# Mutating a minibinder against 3-hydroxyisobutyrate dehydrogenase

The target was an Enterobacteriaceae 3-hydroxyisobutyrate dehydrogenase, an oxidoreductase with an NAD(P)-binding Rossmann-fold domain.

Target sequence: MGRTSVNAIDGTLLILAGGTDEQIARARPILMCMGNELVEAGGPGMGIRVKLINNYMSIALNALSSEAAVLCESLGLNLDVAIKVMSGTAAGKGHFTTTWPGKVLKGDLSPAFMVDLALKDLRIAVDVARKTGAPLNMGIAAESYYAAASQDGKGRQDWSALLNQVRQQAGL

Starting binder sequence: MTEEEKRKAVALLNLEGKVLAHVPPQLAPDAEPGEEIPLDVQFPDFDEPLTEEQMNEMFAKALQ

Predicted structure:
């Protein structure tokens, strides 16, 4: 989904900046010390907005990926085989091969990013959508899974534990 | 970085005025010592904001 802490060490970060042309030009030498790609989001505050959208995509994708995995298991399919197929297509480029293998897929629920933090960020996106009139039905559905996970005591677990929450709701 | 070094460094700020990093002057040659540069800067690769310590590590590597 995004780049990792290894990218930060190697100076290969994707950097997103919002500001006037003068502000960005002034900062460019500094920013290019940290990464190798600068995306200009528009005026001040537009970088924050693009970050919000990226966070929403990632958090909702984790819920969608959890549903796909659970549907796979409910059909009696081997999840490892399904992930191998999906990761070779646009459908599976995401959590199946990045976030999940080092965490939920090997039983390690120590948080790199907590369920409760994902829920907090998702609620911000849902609130922004409500205030602007943008439909976010997939986000609202995802919110219910994260909220249930938090209520079930998974709030401080890694957000990939959402897979376990969806499994639980399917009786798996 | 010492307090004196921070005073001479360029400060990168977010839009709320919080210091994100103290940039060594060698990496900001067109800026005045102690200058504050506010900018809406985000790092999509990370779920949580970078700490000042993480930012300082990146600058230290850039000076190598």
């Amino acid at each position: 989904m995004g780049r990792t802490s290894v990218n930060a060490i190697d100076g290969t970060l994707l950097i997103l900046a919002g500001g006037t042309d003068e502000q960005i030009a002034r900062a460019r030498p500094i920013l290019m010390c940290m990464g190798n790609e600068l995306v200009e989001a528009g005026g001040p505050g537009m970088g924050i907005r693009v970050k919000l959208i990226n966070n929403y995509m990632s958090i909702a994708l984790n819920a969608l990926s959890s549903e796909a995995a659970v549907l796979c298991e409910s059909l009696g399919l081997n999840l490892d085989v399904a992930i191998k197929v999906m990761s070779g297509t646009a459908a599976g480029k995401g959590h199946f091969t990045t976030t999940w293998p080092g965490k939920v897929l090997k039983g390690d629920l120590s948080p790199a990013f907590m369920v409760d933090l994902a829920l907090k960020d998702l609620r911000i996106a849902v609130d922004v959508a409500r205030k602007t009139g943008a439909p976010l039905n997939m986000g609202i559905a995802a919110e219910s899974y994260y909220a249930a996970a938090s209520q079930d005591g998974k709030g401080r677990q890694d957000w990939s534990a959402l897979l376990n929450q969806v499994r639980q709701q399917a009786g798996l | 970085m010492t307090e004196e070094e921070k005073r001479k460094a360029v400060a990168l700020l977010n839009l709320e005025g919080k210091v994100l990093a103290h940039v060594p002057p060698q990496l900001a040659p067109d800026a005045e010592p102690g200058e504050e540069i506010p900018l809406d800067v985000q790092f999509p690769d990370f779920d949580e904001p970078l700490t000042e310590e993480q930012m300082n590590e990146m600058f230290a590597k850039a000076l190598q």

All structures and outcomes here were computed, and none was measured.

## The loops facing target Phe113 and Arg26

The first variant carried p.Asp47Glu, in a binder loop where aspartate rested on target Phe113. Per the model, the mutation probably enhanced recognition of the target. Glu47 kept that contact, reached target Trp159, and hydrogen-bonded through its backbone to target Lys51 and Asn55. The extra methylene likely let the loop settle against both aromatic rings. This became the working design.

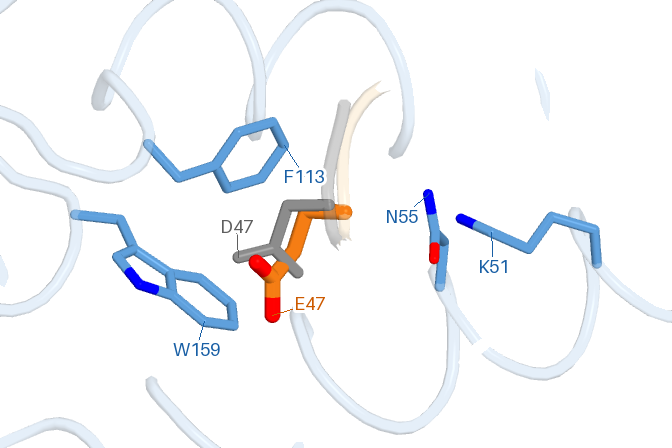
The p.Asp47Glu site with target Lys51, Asn55, Phe113 and Trp159, showing the old side chain in gray, the new in orange and target residues in blue. Here and below, any dashes link polar atoms that lie close in one sampled model; the text goes by what most predictions agree on, which may be fewer bonds.

Next, p.Ala31Tyr replaced a loop alanine that only grazed target Arg26. This variant was predicted to bind the target better. Tyr31 lay against target Arg26 and Ile30 and hydrogen-bonded to the backbone of Arg26 and Ala27. A ring tipped with a hydroxyl seemed to suit this helix, offering both packing and a polar anchor. The working design now included Tyr31.

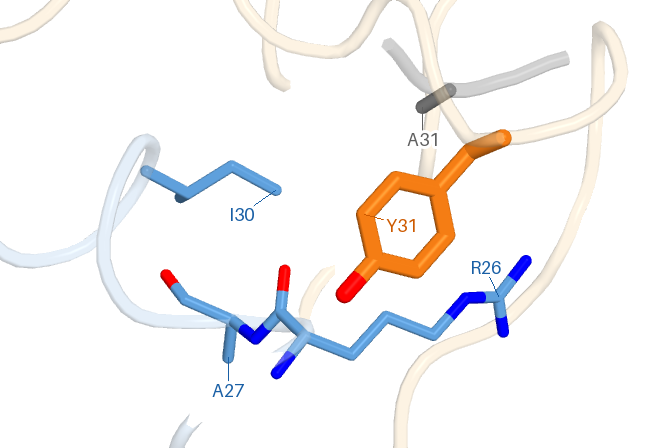
The p.Ala31Tyr site with target Arg26, Ala27 and Ile30.

The mutation p.Tyr31Val replaced that tyrosine and was paired with p.Glu57Met, at a second-helix position with no lasting target contact. From what the model said, the pair likely diminished binding. Val31 merely brushed target Arg26, and Met57 found no steady partner. Losing the ring and its hydrogen bonds was the likelier cause, and the working design stayed unchanged.

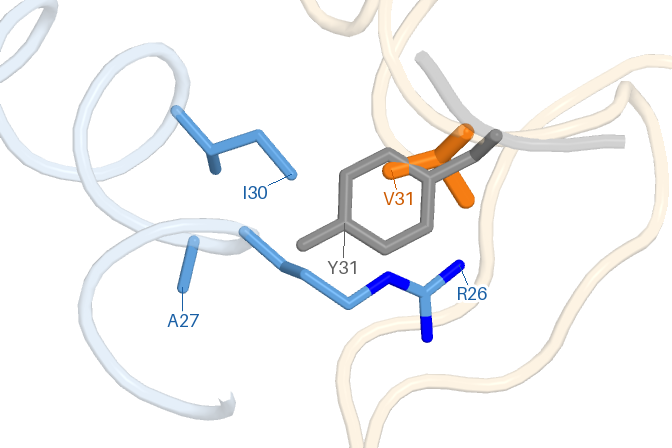
The p.Tyr31Val site with target Arg26, Ala27 and Ile30.

The mutations p.Glu48Pro and p.Lys61Asn altered a loop glutamate lying on target Phe113 and Leu117 and a helical lysine touching target Ile9. The modelled interface afterwards was plausibly less stable. Pro48 hardly reached the target, Asn61 lost its contact, and binder Asp45 let go of target Leu13 and Leu14. Proline may have distorted the loop, at a cost that a new salt bridge from binder Glu47 to target Lys51 did not repay. Neither mutation was kept.

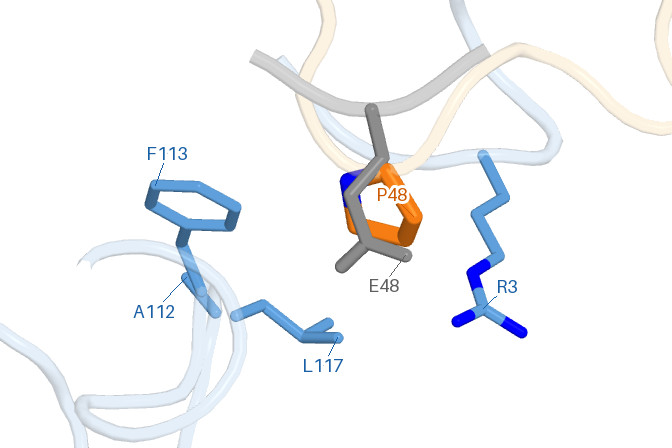
The p.Glu48Pro site with target Arg3, Ala112, Phe113 and Leu117.

## The paired strand and its adjoining loops

One variant combined p.Leu39Phe and p.Pro44Phe at either end of the binder's fourth strand, where leucine touched target Leu31 and proline touched target Leu14 and Leu16. With these mutations, the binder was expected to bind far worse. No reliable bound arrangement emerged. The rings may have been too bulky, but neither could be blamed individually, and both were dropped.

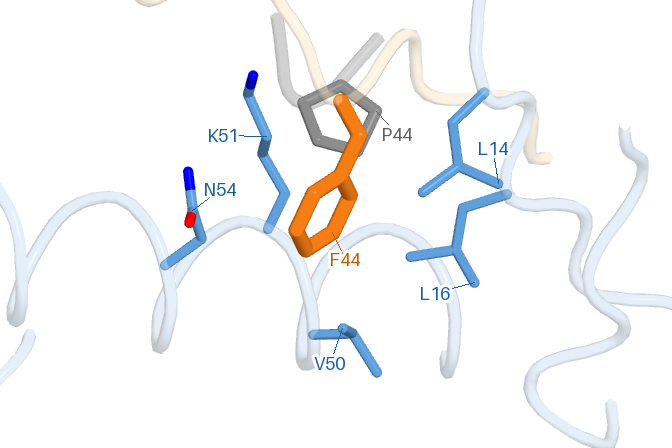
The p.Pro44Phe site with target Leu14, Leu16, Val50, Lys51 and Asn54.

Then came p.Leu27Met, at a loop contact with target Cys33, together with p.Asp40Ser. Binder Asp40 paired its backbone with target Gly18 and hydrogen-bonded to the target backbone from Gly45 through Ile48. Per the model, the pair probably impaired recognition severely. The binder could not be placed with confidence. A carboxylate suits the exposed amides at the start of a helix, and serine probably could not replace that network, although Met27 may have contributed. Both were discarded.

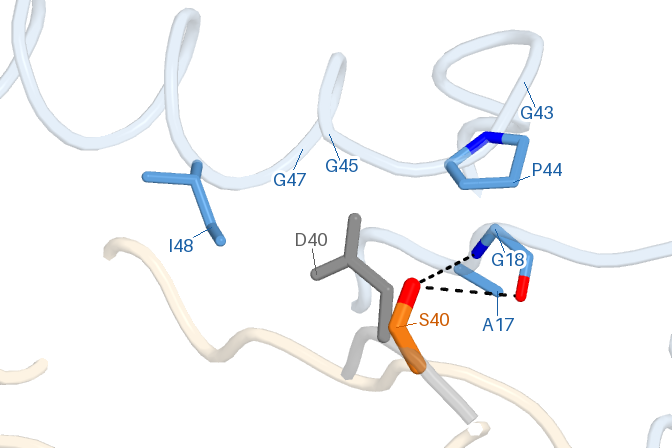
The p.Asp40Ser site with target Gly18, Gly45, Gly47 and Ile48.

The single mutation p.Gln42Ser shortened a strand residue that paired with the backbone of target Leu16 and packed against Leu16, Gly47, Ile48 and Lys51. Here, the variant was computed to bind about the same. Ser42 lost the packing but preserved the backbone pairing, suggesting that the glutamine side chain added little. The working design retained Gln42.

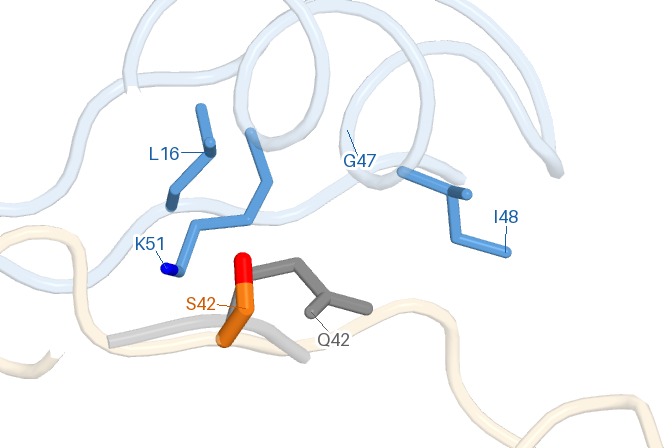
The p.Gln42Ser site with target Leu16, Gly47, Ile48 and Lys51.

In the following loop, p.Phe43Gln and p.Pro44Ala replaced a phenylalanine nestled against target Leu13, Ile15 and Met34 and the proline on target Leu14 and Leu16. The model indicated that they likely weakened binding. Ala44 kept its packing and gained backbone hydrogen bonds to target Leu14 and Asn54, whereas Gln43 made only a backbone hydrogen bond to target Lys51. Vacating the hydrophobic patch probably outweighed those gains, and the variant was set aside.

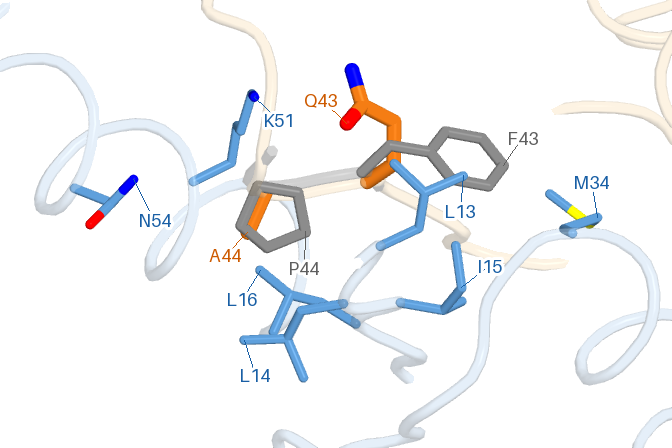
The p.Phe43Gln and p.Pro44Ala sites with target Leu13, Leu14, Ile15, Leu16 and Met34.

The pair p.Gln42Tyr and p.Pro44Glu revisited the glutamine and proline that both touched target Leu16. The predicted interface was much less stable. Both new residues hydrogen-bonded to the target strand, but neither packed on Leu16, and binder Asp40 lost its packing on target Ile48. Added bulk and a charge beside the leucines may have unsettled the fit. Neither mutation was adopted.

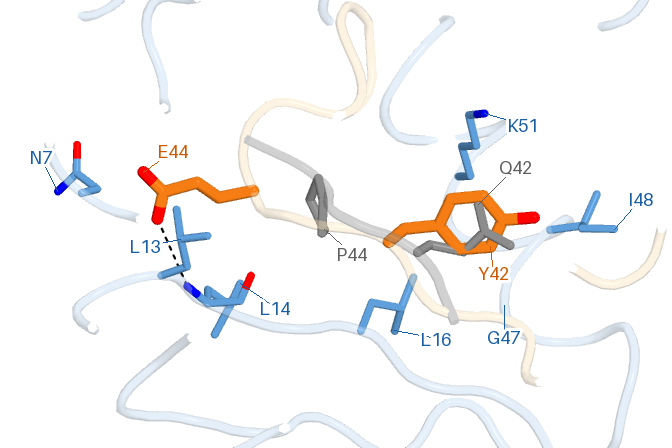
The p.Gln42Tyr and p.Pro44Glu sites with target Leu13, Leu14, Leu16, Ile48 and Lys51.

Next, p.Phe43Arg replaced the ring on target Leu13, Ile15 and Met34, while p.Glu48Asp shortened the residue on target Phe113 and Leu117. So changed, the binder was expected to bind far worse. Arg43 hydrogen-bonded to the backbone of target Leu14 and Met34 but packed only on Ile15, and Asp48 scarcely reached its partners. Packing lost at both sites plausibly explained the result, and the working design stood.

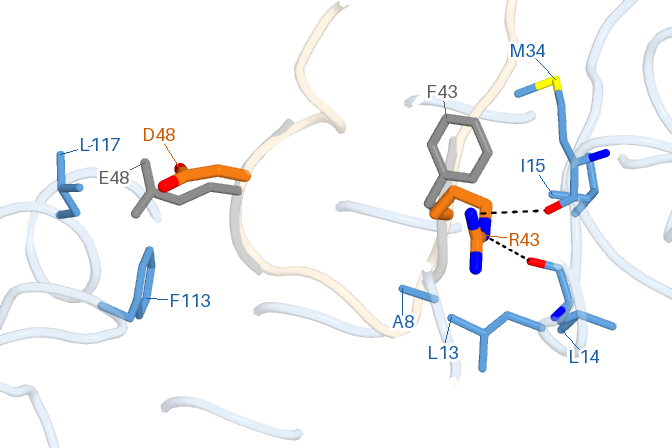
The p.Phe43Arg and p.Glu48Asp sites with target Leu13, Ile15, Met34, Phe113 and Leu117.

The mutations p.Gln42Phe and p.Phe43Leu changed the glutamine beside target Gly47 and Ile48 and the ring that reached target Met34. Per the model, recognition was probably greatly impaired. Phe42 traded Gly47 and Ile48 for target Asn54, while Leu43 held target Leu13 and Ile15 but missed Met34. Greasy side chains evidently needed the right shape too, though the two effects could not be separated. Both were left behind.

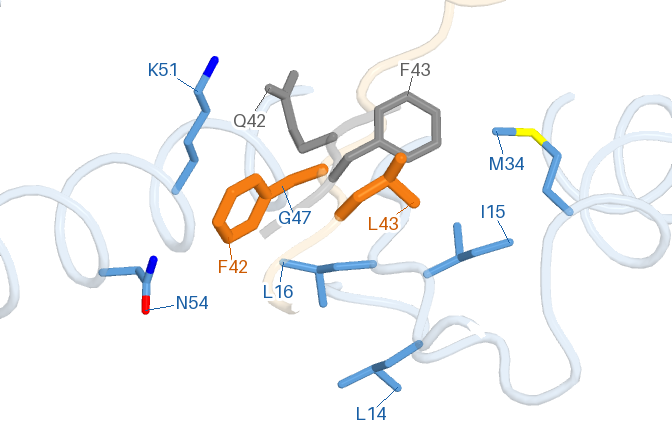
The p.Gln42Phe and p.Phe43Leu sites with target Ile15, Leu16, Met34, Gly47 and Asn54.

On its own, p.Gln42Val replaced the strand glutamine lying against target Leu16, Gly47, Ile48 and Lys51. This variant was predicted to bind far worse. Val42 kept all those contacts, so they did not explain the drop. Since serine was tolerated, valine's branching may have nudged the binder aside, consistent with binder Leu39 losing target Leu31 and binder Glu47 losing its bond to target Lys51. Gln42 stayed.

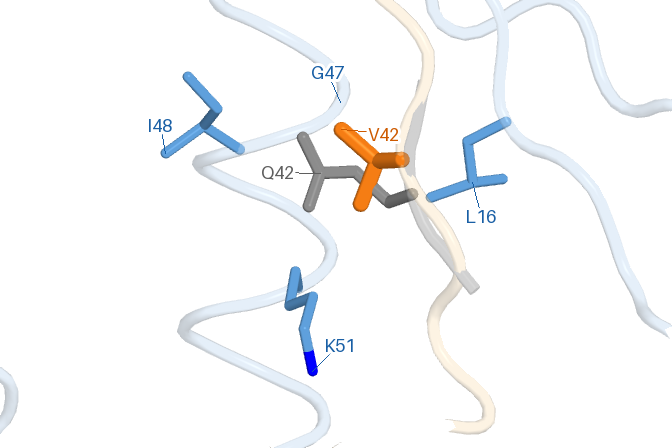
The p.Gln42Val site with target Leu16, Gly47, Ile48 and Lys51.

## The flanking loops and the second helix

The mutation p.Asp45Ser replaced a loop residue that touched target Leu13 and hydrogen-bonded to the Leu14 backbone, while p.Glu47Asp shortened the glutamate on target Phe113 and Trp159. From what the model said, binding likely diminished sharply. Ser45 touched only target Arg3, and Asp47 only Phe113. The reversion undid an earlier gain, and losing the bond to Leu14 probably added to the cost. Neither was retained.

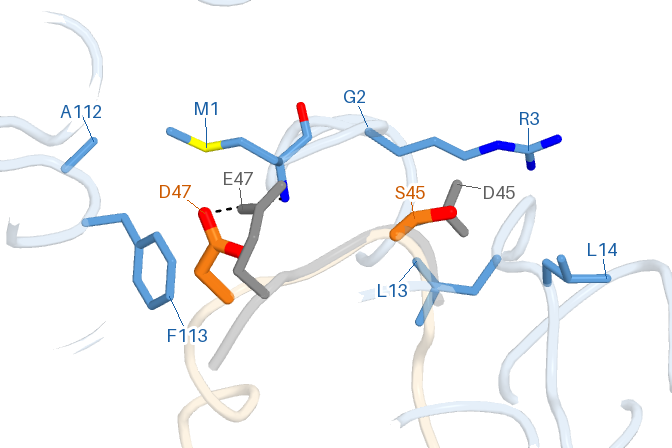
The p.Asp45Ser and p.Glu47Asp sites with target Arg3, Leu13, Leu14 and Phe113.

Two conservative mutations followed: p.Val23Ile, at a strand contact with target Ile30, and p.Asp45Glu, at the contact with target Leu13 and Leu14. The modelled interface was plausibly as stable as before. Ile23 still met Ile30, and Glu45 preserved the hydrogen bond while adding packing on Leu14. Both sites apparently had room for an extra carbon, but the working design was left as it was.

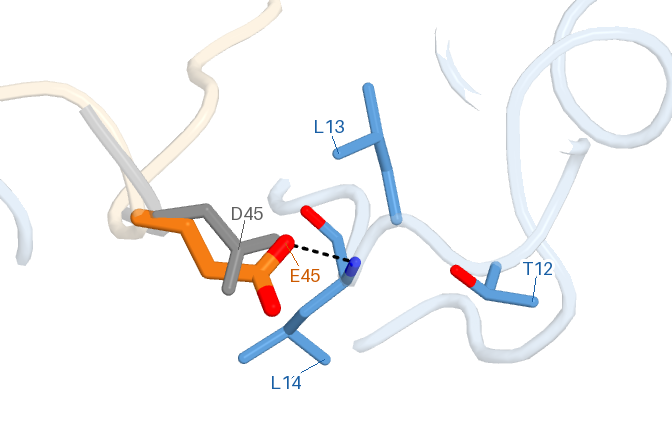
The p.Asp45Glu site with target Thr12, Leu13 and Leu14.

In the second helix, p.Lys61Leu replaced the lysine resting on target Ile9. With this mutation, the binder was expected to bind about equally well. Leu61 only skimmed Ile9, suggesting that this peripheral contact mattered little. Lys61 remained.

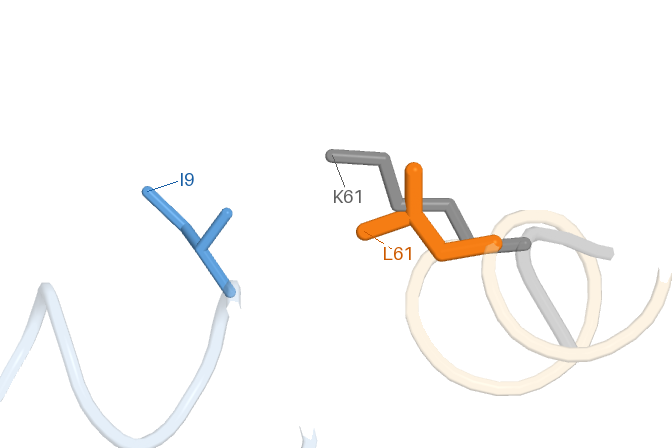
The p.Lys61Leu site with target Ile9.

The pair p.Leu15Arg and p.Gln54Asn changed a loop leucine on target Pro44 and a helical glutamine on target Thr4 and Val6. Per the model, recognition probably suffered greatly. No dependable docking was found, leaving the cause uncertain. Arginine may have disrupted a nonpolar contact, or asparagine may have been too short. Both were dropped.

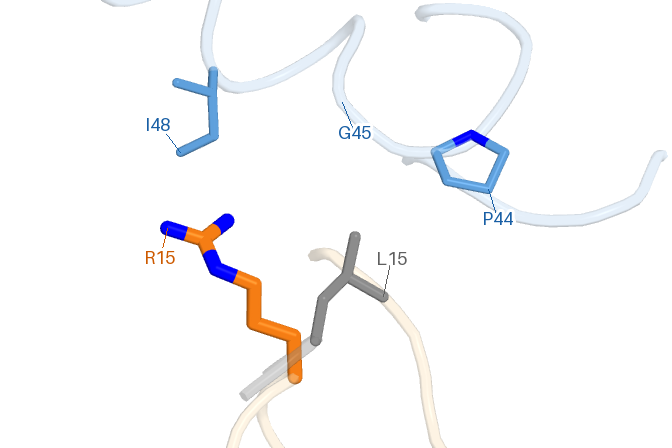
The p.Leu15Arg site with target Pro44, Gly45 and Ile48.

Another variant joined p.Phe43His, at the ring on target Leu13, Ile15 and Met34, with p.Gln54Glu, at the glutamine on target Thr4 and Val6. It was computed to bind better. His43 gave up Ile15 but still packed on Leu13 and Met34, adding a hydrogen bond to the Met34 backbone. Glu54 kept Val6 and formed a salt bridge with target Arg3. The polar ring, the charge pairing or both could have helped, and the two entered the working design together.

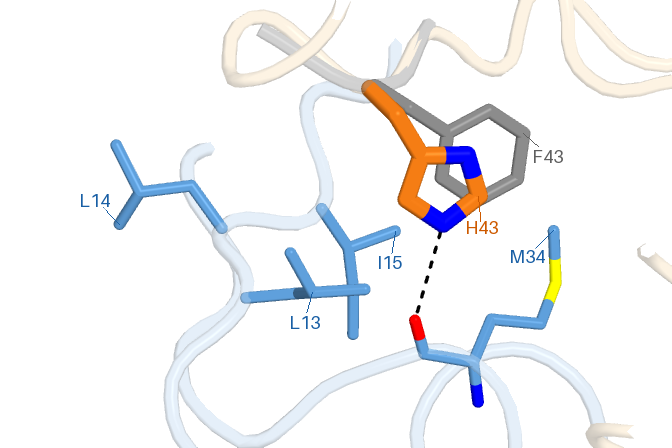
The p.Phe43His site with target Leu13, Leu14, Ile15 and Met34.

The mutations p.Val23Ala and p.Glu47Gln trimmed the valine on target Ile30 and neutralized the glutamate by target Lys51, Asn55, Phe113 and Trp159. The model suggested that binding likely fell steeply. It offered no trustworthy bound structure. Lost hydrophobic bulk or lost charge near Lys51 could have been responsible, and neither mutation was kept.

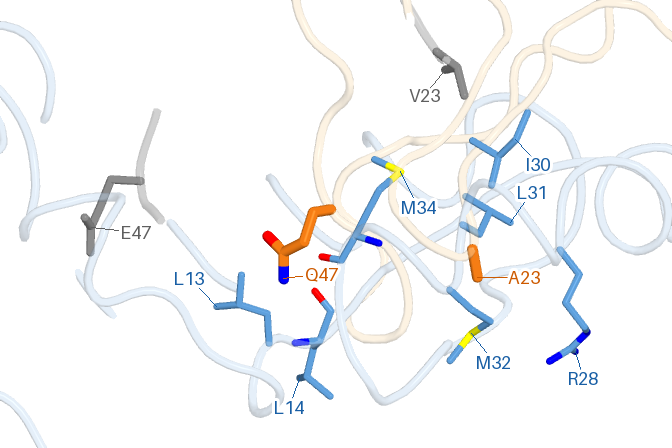
The p.Val23Ala and p.Glu47Gln variant laid onto the earlier design's pose, with target Leu13, Leu14, Ile30, Leu31 and Met34.

## The interface as a whole

The best design carried p.Ala31Tyr, p.Phe43His, p.Asp47Glu and p.Gln54Glu. It was predicted to bind far better than the starting binder, with a confidently modelled interface.

Final binder sequence: MTEEEKRKAVALLNLEGKVLAHVPPQLAPDYEPGEEIPLDVQHPDFEEPLTEEEMNEMFAKALQ

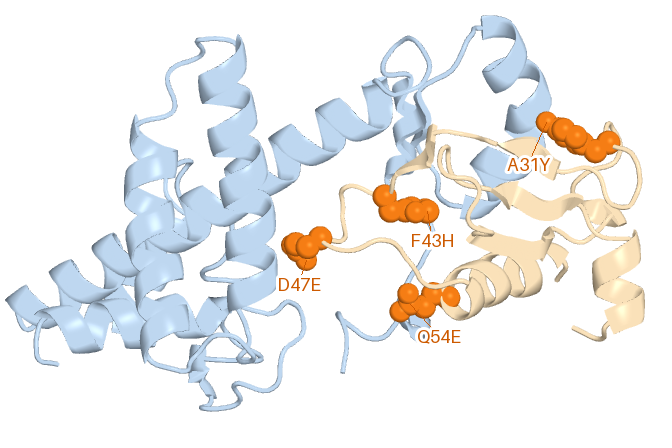
The final complex, with the target in pale blue, the binder in pale orange and the side chains that differ from the start as orange spheres.

The predictions favored a binder strand paired with target Leu16 and Gly18, with binder Asp40 gripping the target backbone from Gly45 to Ile48. Binder position 42 accepted glutamine or serine. In the following loop, they favored histidine or phenylalanine at 43 against target Leu13 and Met34, proline at 44, an acidic residue at 45, and glutamates at 47 and 48 reaching target Phe113 and its neighbors.

Around that core, they favored binder Tyr31 on target Arg26 and Ile30, valine or isoleucine at 23, and Glu54 opposite target Arg3, though Glu54 was tested only alongside His43. Binder Leu12, Val41, Met55, Met58 and Phe59 supplied nonpolar cover for target Met34.

The clearest mutation to avoid was valine at binder position 42. On the weaker evidence of paired mutations, the predictions also disfavored aromatic rings at 39, 42 or 44, arginine at 15, loss of the ring at 31 or 43, and shortening or neutralizing the acids at 40, 45, 47 and 48.